# A nanobody against an Acinetobacter phasin domain-containing protein

The starting design is a 112-residue nanobody that rests mainly its CDR2 and CDR3 loops on a helical face of a phasin domain-containing protein from Acinetobacter. All structures and binding effects here are inferred by computation rather than observed.

Target sequence: MSNIKFTQNAIVGLAGFVLNNYGHIKETINEGIELTKKSVSNVRLTTSAIYSLLTATAEAMQSIENEGVLKGLEKKKAVLDYISKEYVETKAEIKAIWSNWLTTVSWFIDQLIAMLNSGRSVLRMYAG

Starting design: EVQLVESGGGLVQAGGSLRLSCVASGITDDLDSMAWYRQPPGNERDWVATIYKDSINYADSVKGRFTVSRDNAKNTLYLQMNSLEPEDTATYYCWDHYRRIWGQGTLVTVSS

In silico complex, binder last:
């Protein structure tokens, strides 16, 4: 199977998994300490806002993948640019946290790309 | 192979200035999404500033004192640090959001 599509339920599940397991995932990706503090220290960020950002990211990745034109890093840049332009700039609560969440979103996109390339959920490796 | 190499750190007196550089070797595209972090001795790594496209954001502790800029022709990200305080003492790292890579860091020591 050369193309894996994310169903709406899969997209929702992946975003929820990231939120529920962020501490473990953060250690694995060696990202900065600041990520664990940003939803508390600068802007009151609801779980809902983060969840919306992650689901929009997965939907954008699916759309870029369906076009079939871009490869590797180009897909990642396209997803990030789309999210910044069409989602972050239009949602004030997300715009306020974007600088702090770029690292996590970048990691999330890498997981989505890995899943699409291998036909397997990378998150399953971490959750068992 | 892509690498980030920070430089420009050193010993400076309080109130002084330093300019840090982060050279991104092996990158052929623009440095569109980068950040500066710092790790004070014995502490966790803290966010300092992020540049994404034309947007630059700073941690409250450095606003008005630190300025991020980039020169895409030289593949270099800069951090201009002014009015330095002893609390700014740390190893400073640059971070590439697209590739999720760190530099090796450059030590800044601010003496009182």
């Amino acid at each position: 199977m050369s193309n894996i599509k994310f169903t709406q339920n899969a997209i929702v599940g992946l975003a929820g998994f990231v939120l529920n397991n962020y501490g473990h995932i953060k250690e694995t990706i060696n990202e900065g300490i600041e990520l664990t503090k940003k939803s508390v220290s600068n802007v009151r960020l609801t779980t809902s806002a983060i969840y919306s950002l992650l689901t929009a990211t997965a939907e954008a990745m699916q759309s870029i993948e369906n076009e079939g034109v871009l490869k590797g890093l180009e897909k990642k840049k396209a997803v990030l640019d789309y999210i910044s332009k069409e989602y972050v700039e239009t949602k004030a609560e997300i715009k306020a946290i974007w600088s702090n969440w770029l690292t996590t979103v970048s990691w999330f996109i890498d997981q989505l790309i890995a899943m699409l390339n291998s036909g397997r959920s990378v998150l399953r490796m971490y959750a068992g | 192979e892509v690498q980030l190499v920070e430089s420009g750190g050193g010993l400076v007196q309080a109130g002084g200035s330093l300019r840090l550089s982060c050279v991104a070797s092996g990158i052929t595209d623009d440095l569109d999404s980068m950040a500066w972090y710092r790790q004070p001795p014995g502490n966790e790594r803290d966010w300092v500033a992020t540049i994404y496209k034309d947007s630059i954001n700073y941690a409250d502790s450095v606003k008005g004192r630190f300025t991020v800029s980039r020169d895409n022709a030289k593949n270099t990200l800069y951090l201009q640090m002014n009015s330095l305080e002893p609390e700014d003492t740390a190893t400073y790292y640059c971070w590439d959001h697209y590739r999720r890579i760190w530099g090796q860091g450059t030590l800044v020591t601010v003496s009182s």

Numbering runs sequentially along each chain, not by an antibody scheme. Binder D29, Y52, K53 and Y98 meet the target stretch from K76 to S84. Binder W47, T50 and N57 gather around target S99, while binder W95, H97 and R100 follow the target from L102 to D110. Each trial modifies the baseline, the best design so far.

## CDR2 and its neighbours

Trial 1 makes the swap Y52->M in CDR2. The tyrosine hydrogen-bonds to target D81 and the L80 backbone, and lies against S84 and L102. The predicted binding outlook is strongly negative. The variant has no reliable pose to inspect. Methionine cannot replace the hydroxyl's hydrogen bonds, which may matter in this starting arrangement.

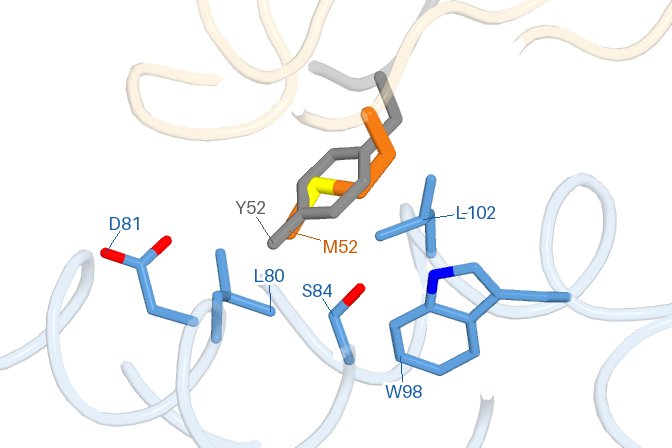
Y52->M beside target L80, D81, S84 and L102, with the old side chain gray, the new one orange and target residues blue. In every panel, a dashed line is a polar contact in that particular model; the discussion ignores those that don't recur across predictions.

Trial 2 combines T50->N, Y52->D and H97->I. Besides the tyrosine's contacts, this involves T50 resting on target S99, and H97 touching target L102 and T103 while its backbone bonds to S106. The predicted result is a large loss relative to the baseline. No dependable pose emerges. Aspartate could repel target D81, but the three effects cannot be separated.

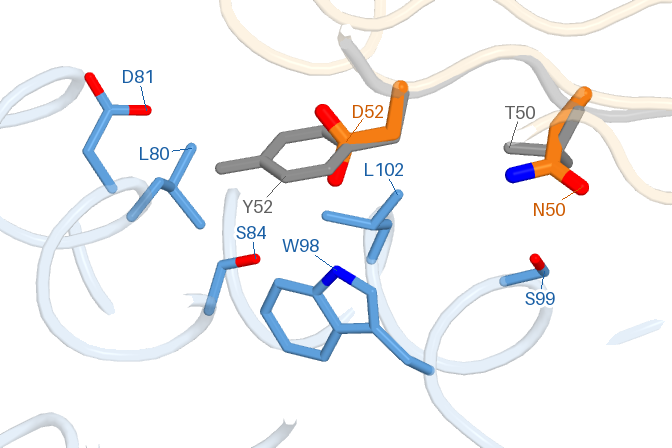
Y52->D and T50->N, laid onto the baseline pose, near target D81, S84, S99 and L102.

Trial 3 pairs Y52->G with R100->K. The tyrosine bonds to target D81, and the CDR3 arginine forms a salt bridge with target D110. This variant may well bind far less tightly, the prediction suggests. Its placement is uncertain. Glycine removes a whole side chain and loosens the loop, though the lysine may also contribute.

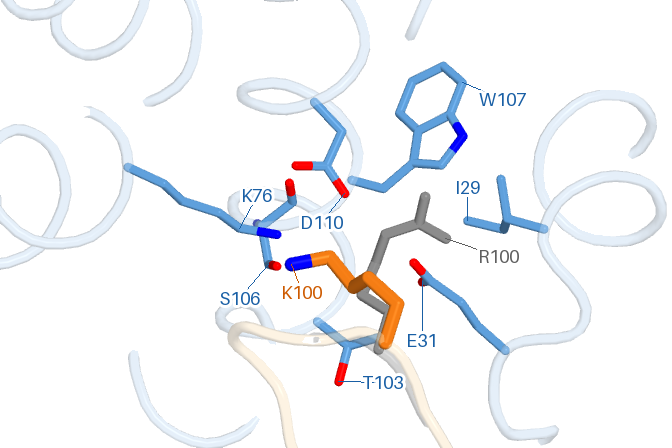
R100->K, laid onto the baseline pose, near target K76, S106, W107 and D110.

Trial 4 tries T50->L, where the threonine sits against target S99. The computed guess is that this greatly weakens binding. No convincing pose is found, perhaps because leucine is too bulky here. The starting design remains the baseline.

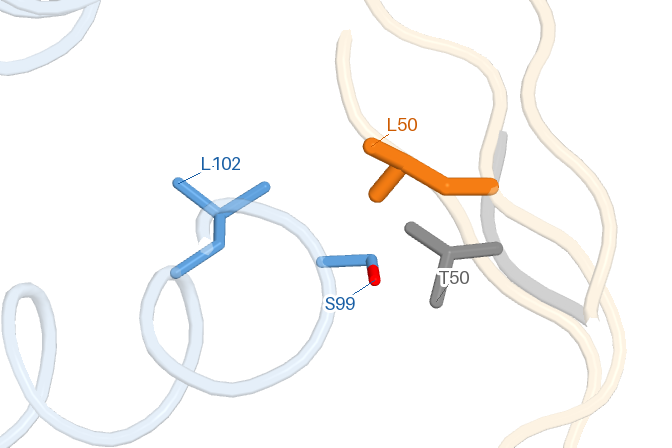
T50->L beside target S99 and L102.

## The flanks at binder positions 100 and 57

Trial 5 makes R100->S. The arginine pairs with target D110 and leans on S106 and W107, with its positive charge near target K76. The predicted outlook is strongly positive, and this variant becomes the baseline.

Serine hydrogen-bonds to target K76, S106 and D110. The pose shifts: binder Y98 gains a hydrogen bond to target D81, and binder Y52 loses its bond to the target L80 backbone. A small, neutral hydroxyl probably suits this spot because it can both donate and accept hydrogen bonds between opposite charges, repelling neither. A salt bridge can be worth giving up when its surroundings are unfavorable.

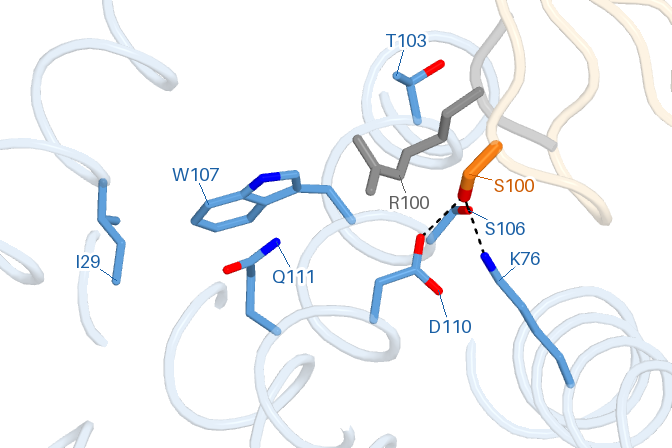
R100->S among target K76, S106, W107 and D110.

Trial 6 makes N57->G in CDR2, where asparagine touches and hydrogen-bonds to target S99. For binding, the modelled result is a loss. Glycine scarcely reaches that serine and the pose shifts, suggesting that the asparagine helps position this edge.

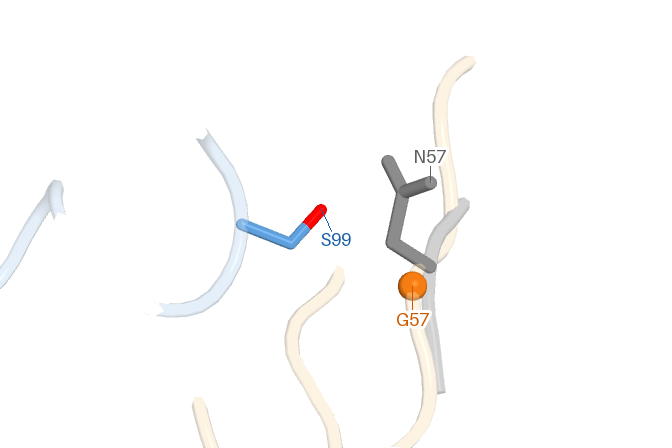
N57->G beside target S99.

Trial 7 makes S100->Q, replacing the serine bonded to target K76, S106 and D110. Taken alone, this swap is predicted to make binding much less tight. Glutamine bonds only to target S106, while resting on it and W107, and binder Y98 loses its bond to target D81. Since glutamine is also neutral and polar, short length appears to matter too.

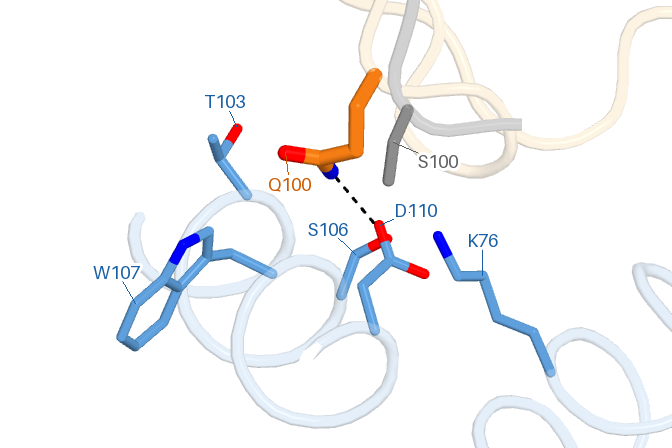
S100->Q among target K76, S106, W107 and D110.

Trial 8 combines K53->N with S100->Q. The CDR2 lysine forms a salt bridge with target D81, and the serine holds the polar network just described. The expectation is that the pair sharply weakens binding. There is no trustworthy pose, plausibly because two separate anchors are disturbed at once.

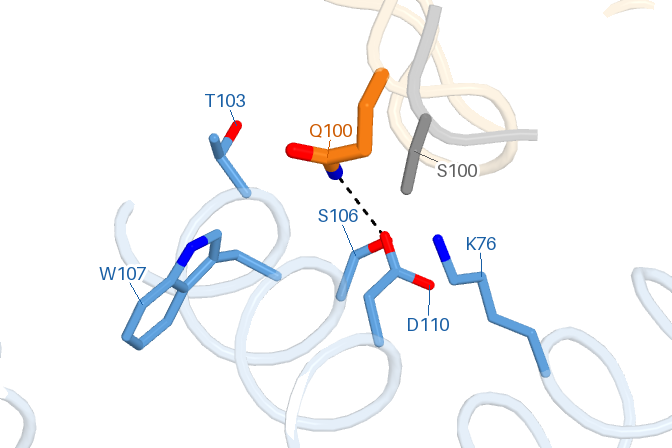
S100->Q, one swap of the pair, near target K76, S106 and D110.

## Ring side chains across CDR2 and CDR3

Trial 9 makes W95->R and H97->R in CDR3. Both old rings touch and hydrogen-bond to target T103, and the histidine also contacts L102 and S106. The computed binding outlook is strongly negative. The variant cannot be placed with confidence. Two neighbouring positive charges probably sit poorly against this uncharged patch.

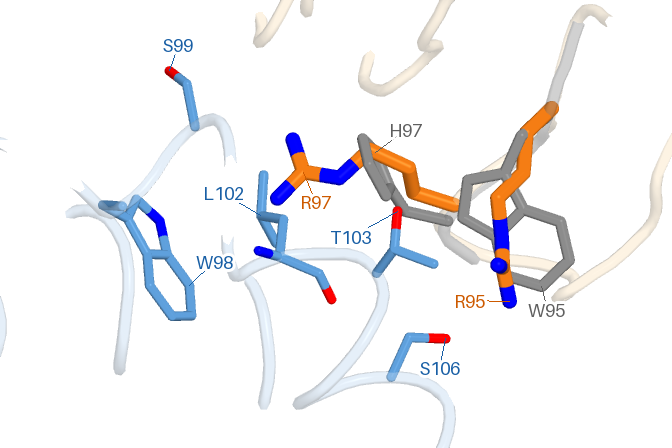
W95->R and H97->R, laid onto the baseline pose, near target S99, L102, T103 and S106.

Trial 10 combines Y52->F, N57->Y and S100->R. Binder Y52 now bonds to target D81 and touches S84 and K85. The asparagine bonds to target S99, and the serine to target K76, S106 and D110. The predicted result is a loss relative to the baseline.

Phenylalanine lies against target L80, S84, W98 and L102, and the new tyrosine against target W98 and S99, neither making a hydrogen bond. Arginine resumes its original contacts. Binder T50 and Y98 lose hydrogen bonds, and binder W47 leaves target N100. The added packing seemingly fails to repay the lost polar contacts.

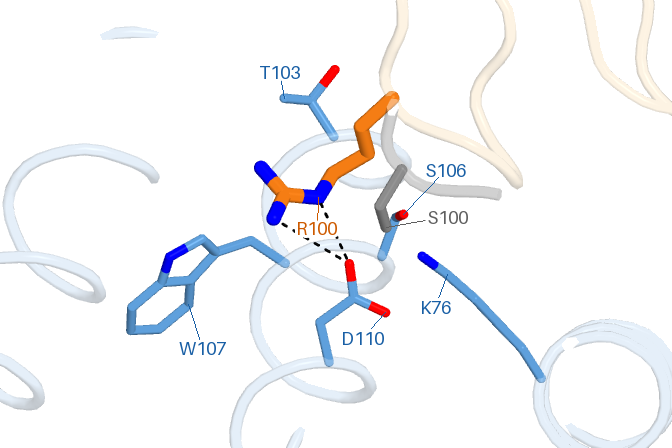
S100->R among target K76, S106, W107 and D110.

Trial 11 isolates N57->Y, again replacing the asparagine bonded to target S99. Taken alone, this variant is expected to bind far less tightly. Tyrosine touches that serine without bonding to it, while binder Y98 gains packing on target D81. As with glycine, the missing hydrogen bond is a likely cost. The contacts do not clearly explain why trial 10, which includes this swap, suffers less.

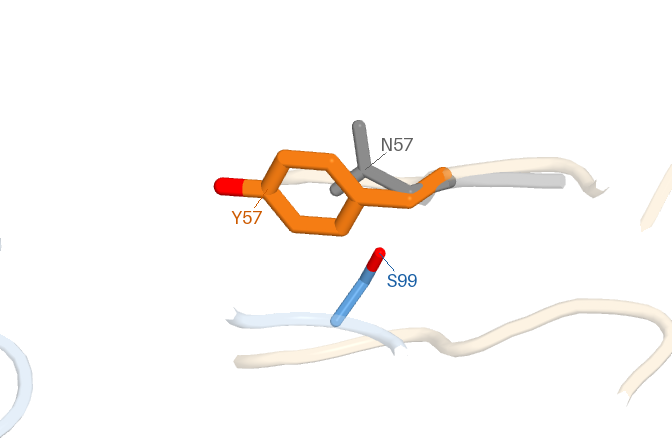
N57->Y beside target S99.

Trial 12 pairs K53->T with H97->F. The lysine pairs with target D81, and the histidine side chain touches target L102 and bonds to T103. The computed guess is that binding weakens greatly. Threonine makes no lasting contact, and binder D29 loses its salt bridge to target K77. Phenylalanine touches target L80 and L102 and keeps the backbone bond to S106, but loses T103. Either swap could account for the decline.

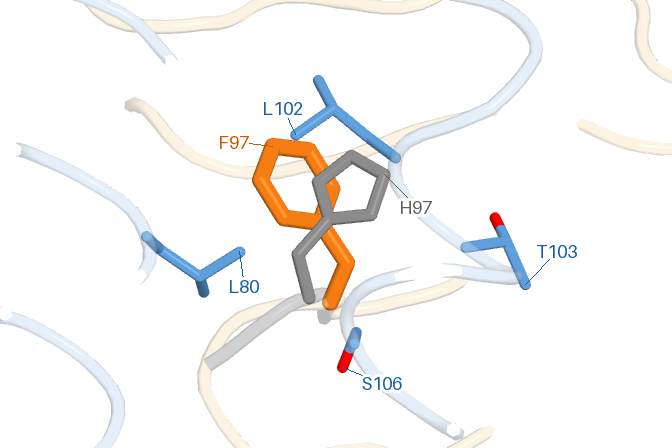
H97->F among target L80, L102, T103 and S106.

Trial 13 combines Y52->M with W95->S. The tyrosine contacts target D81, S84 and K85, and the tryptophan contacts target T103. The predicted outlook is positive, and both swaps join S100 in the baseline.

Methionine fits against target D81, S84 and L102, while the new serine has no steady partner. In the binder framework, W47 gains a hydrogen bond to the target S99 backbone, and W102 meets target T103. Removing bulky rings may let the framework settle closer. Y52->M fares badly in trial 1, so its effect seems to depend on binder position 95, position 100 or both.

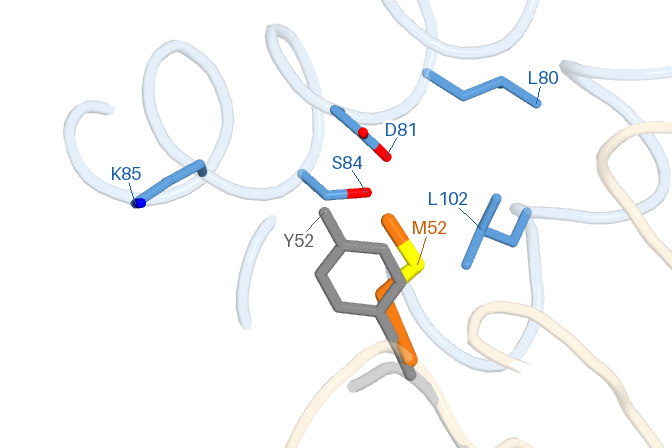
Y52->M among target L80, D81, S84, K85 and L102.

Trial 14 makes K53->Y, H97->Y and Y98->W. The lysine pairs with target D81, and the histidine contacts target L102, T103 and S106. The old tyrosine lies on target K77 and L80 and bonds to D81. The modelled result is a large loss of binding. No reliable pose appears, and both crowding by larger rings and the missing salt bridge are plausible causes.

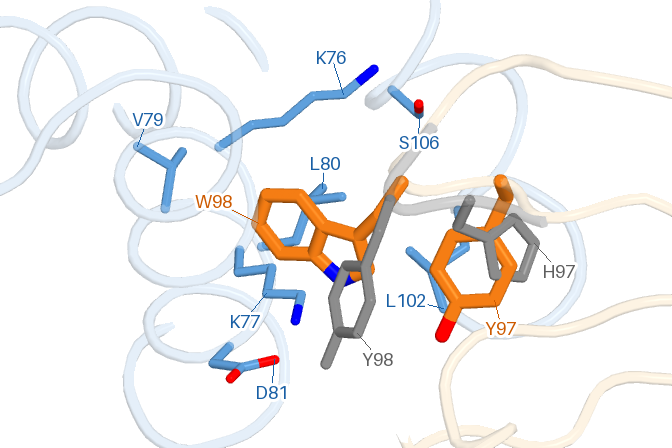
Y98->W and H97->Y, laid onto the baseline pose, near target K77, L80, D81 and L102.

## Polar contacts from the centre to the rim

Trial 15 pairs N57->G with H97->N, replacing side chains that bond to target S99 and T103 respectively. By prediction, this variant may well bind far less tightly. The new asparagine preserves the histidine's contacts, but glycine only grazes target S99. Binder M52 moves from target D81 and S84 toward S99, and the binder Y98 backbone gains a bond to target K76. Given trial 6, glycine is the likelier cause.

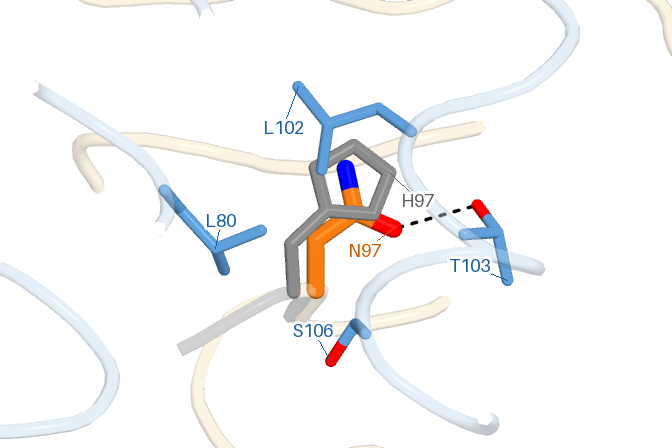
H97->N among target L80, L102, T103 and S106.

Trial 16 makes S100->K at the serine linking target K76, S106 and D110. The expectation is that this greatly weakens binding. No pose is dependable, but a long, positive side chain near target K76 would plausibly share arginine's difficulties.

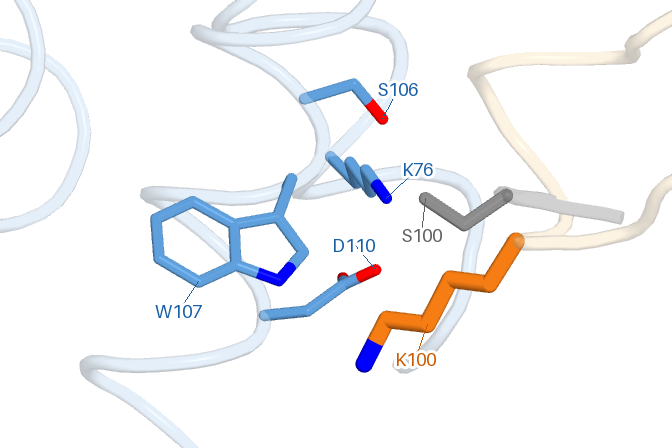
S100->K, laid onto the baseline pose, near target K76, S106, W107 and D110.

Trial 17 combines S33->A in CDR1, A59->R in CDR2 and H97->N in CDR3. The serine only brushes target L102, the old alanine hardly reaches target S39, and the histidine contacts target L102, T103 and S106. The predicted binding outlook is positive, and all three swaps are kept.

Arginine touches and hydrogen-bonds to target S39. The new alanine stays marginal, asparagine retains the histidine's contacts, and the binder Y98 backbone gains a bond to target K76. The arginine's reach is an appealing explanation, but no variant isolates it.

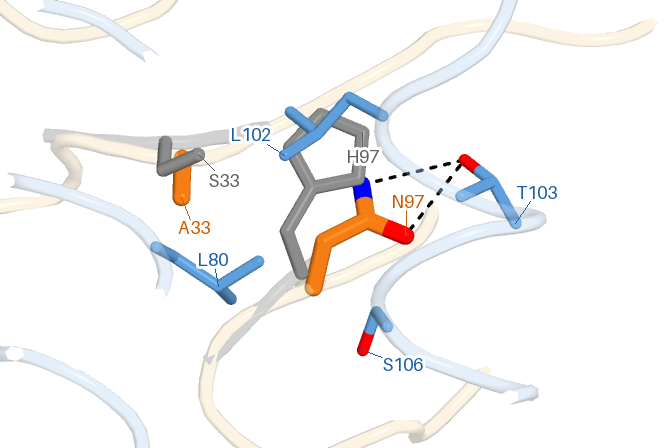
H97->N and S33->A near target L80, L102, T103 and S106.

## The whole interface

The best design comes from trial 17 and carries S33->A, Y52->M, A59->R, W95->S, H97->N and R100->S. It is predicted to bind far better than the start, with a confidently modelled interface.

Final design: EVQLVESGGGLVQAGGSLRLSCVASGITDDLDAMAWYRQPPGNERDWVATIMKDSINYRDSVKGRFTVSRDNAKNTLYLQMNSLEPEDTATYYCSDNYRSIWGQGTLVTVSS

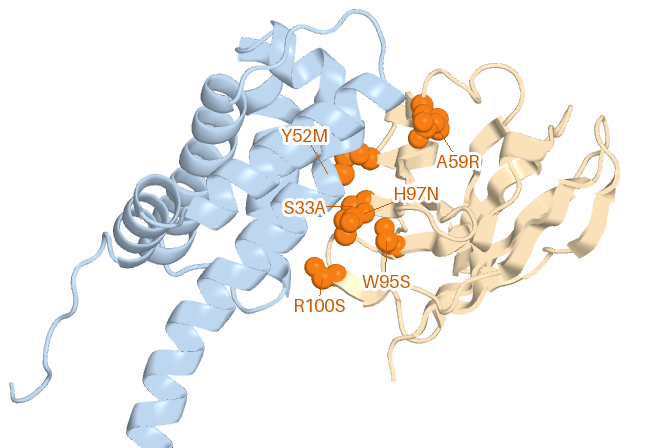
The final complex, with the target pale blue, the binder pale orange and side chains that differ from the start as orange spheres.

The predictions most clearly favor a short, neutral hydrogen-bonding side chain at binder position 100, where serine links target K76, S106 and D110. Around target S99, they favor the compact polar binder residues T50 and N57, backed by W47. Along target K77 to S84, the favored design keeps salt bridges from binder D29 and K53, the ring and hydroxyl of Y98, and a flexible M52, the last supported only alongside small S95 and S100.

At binder position 97, histidine or asparagine supplies a hydrogen bond to target T103, which binder framework residues Y37 and W102 also touch. Binder R59 and D60 extend the polar rim to target S39 through S41.

The predictions disfavor long side chains at binder position 100, leucine at 50, and glycine or tyrosine at 57. On the weaker evidence of combined swaps, they also disfavor removing the charge at 53, placing arginines at 95 and 97, and enlarging the rings at 97 and 98.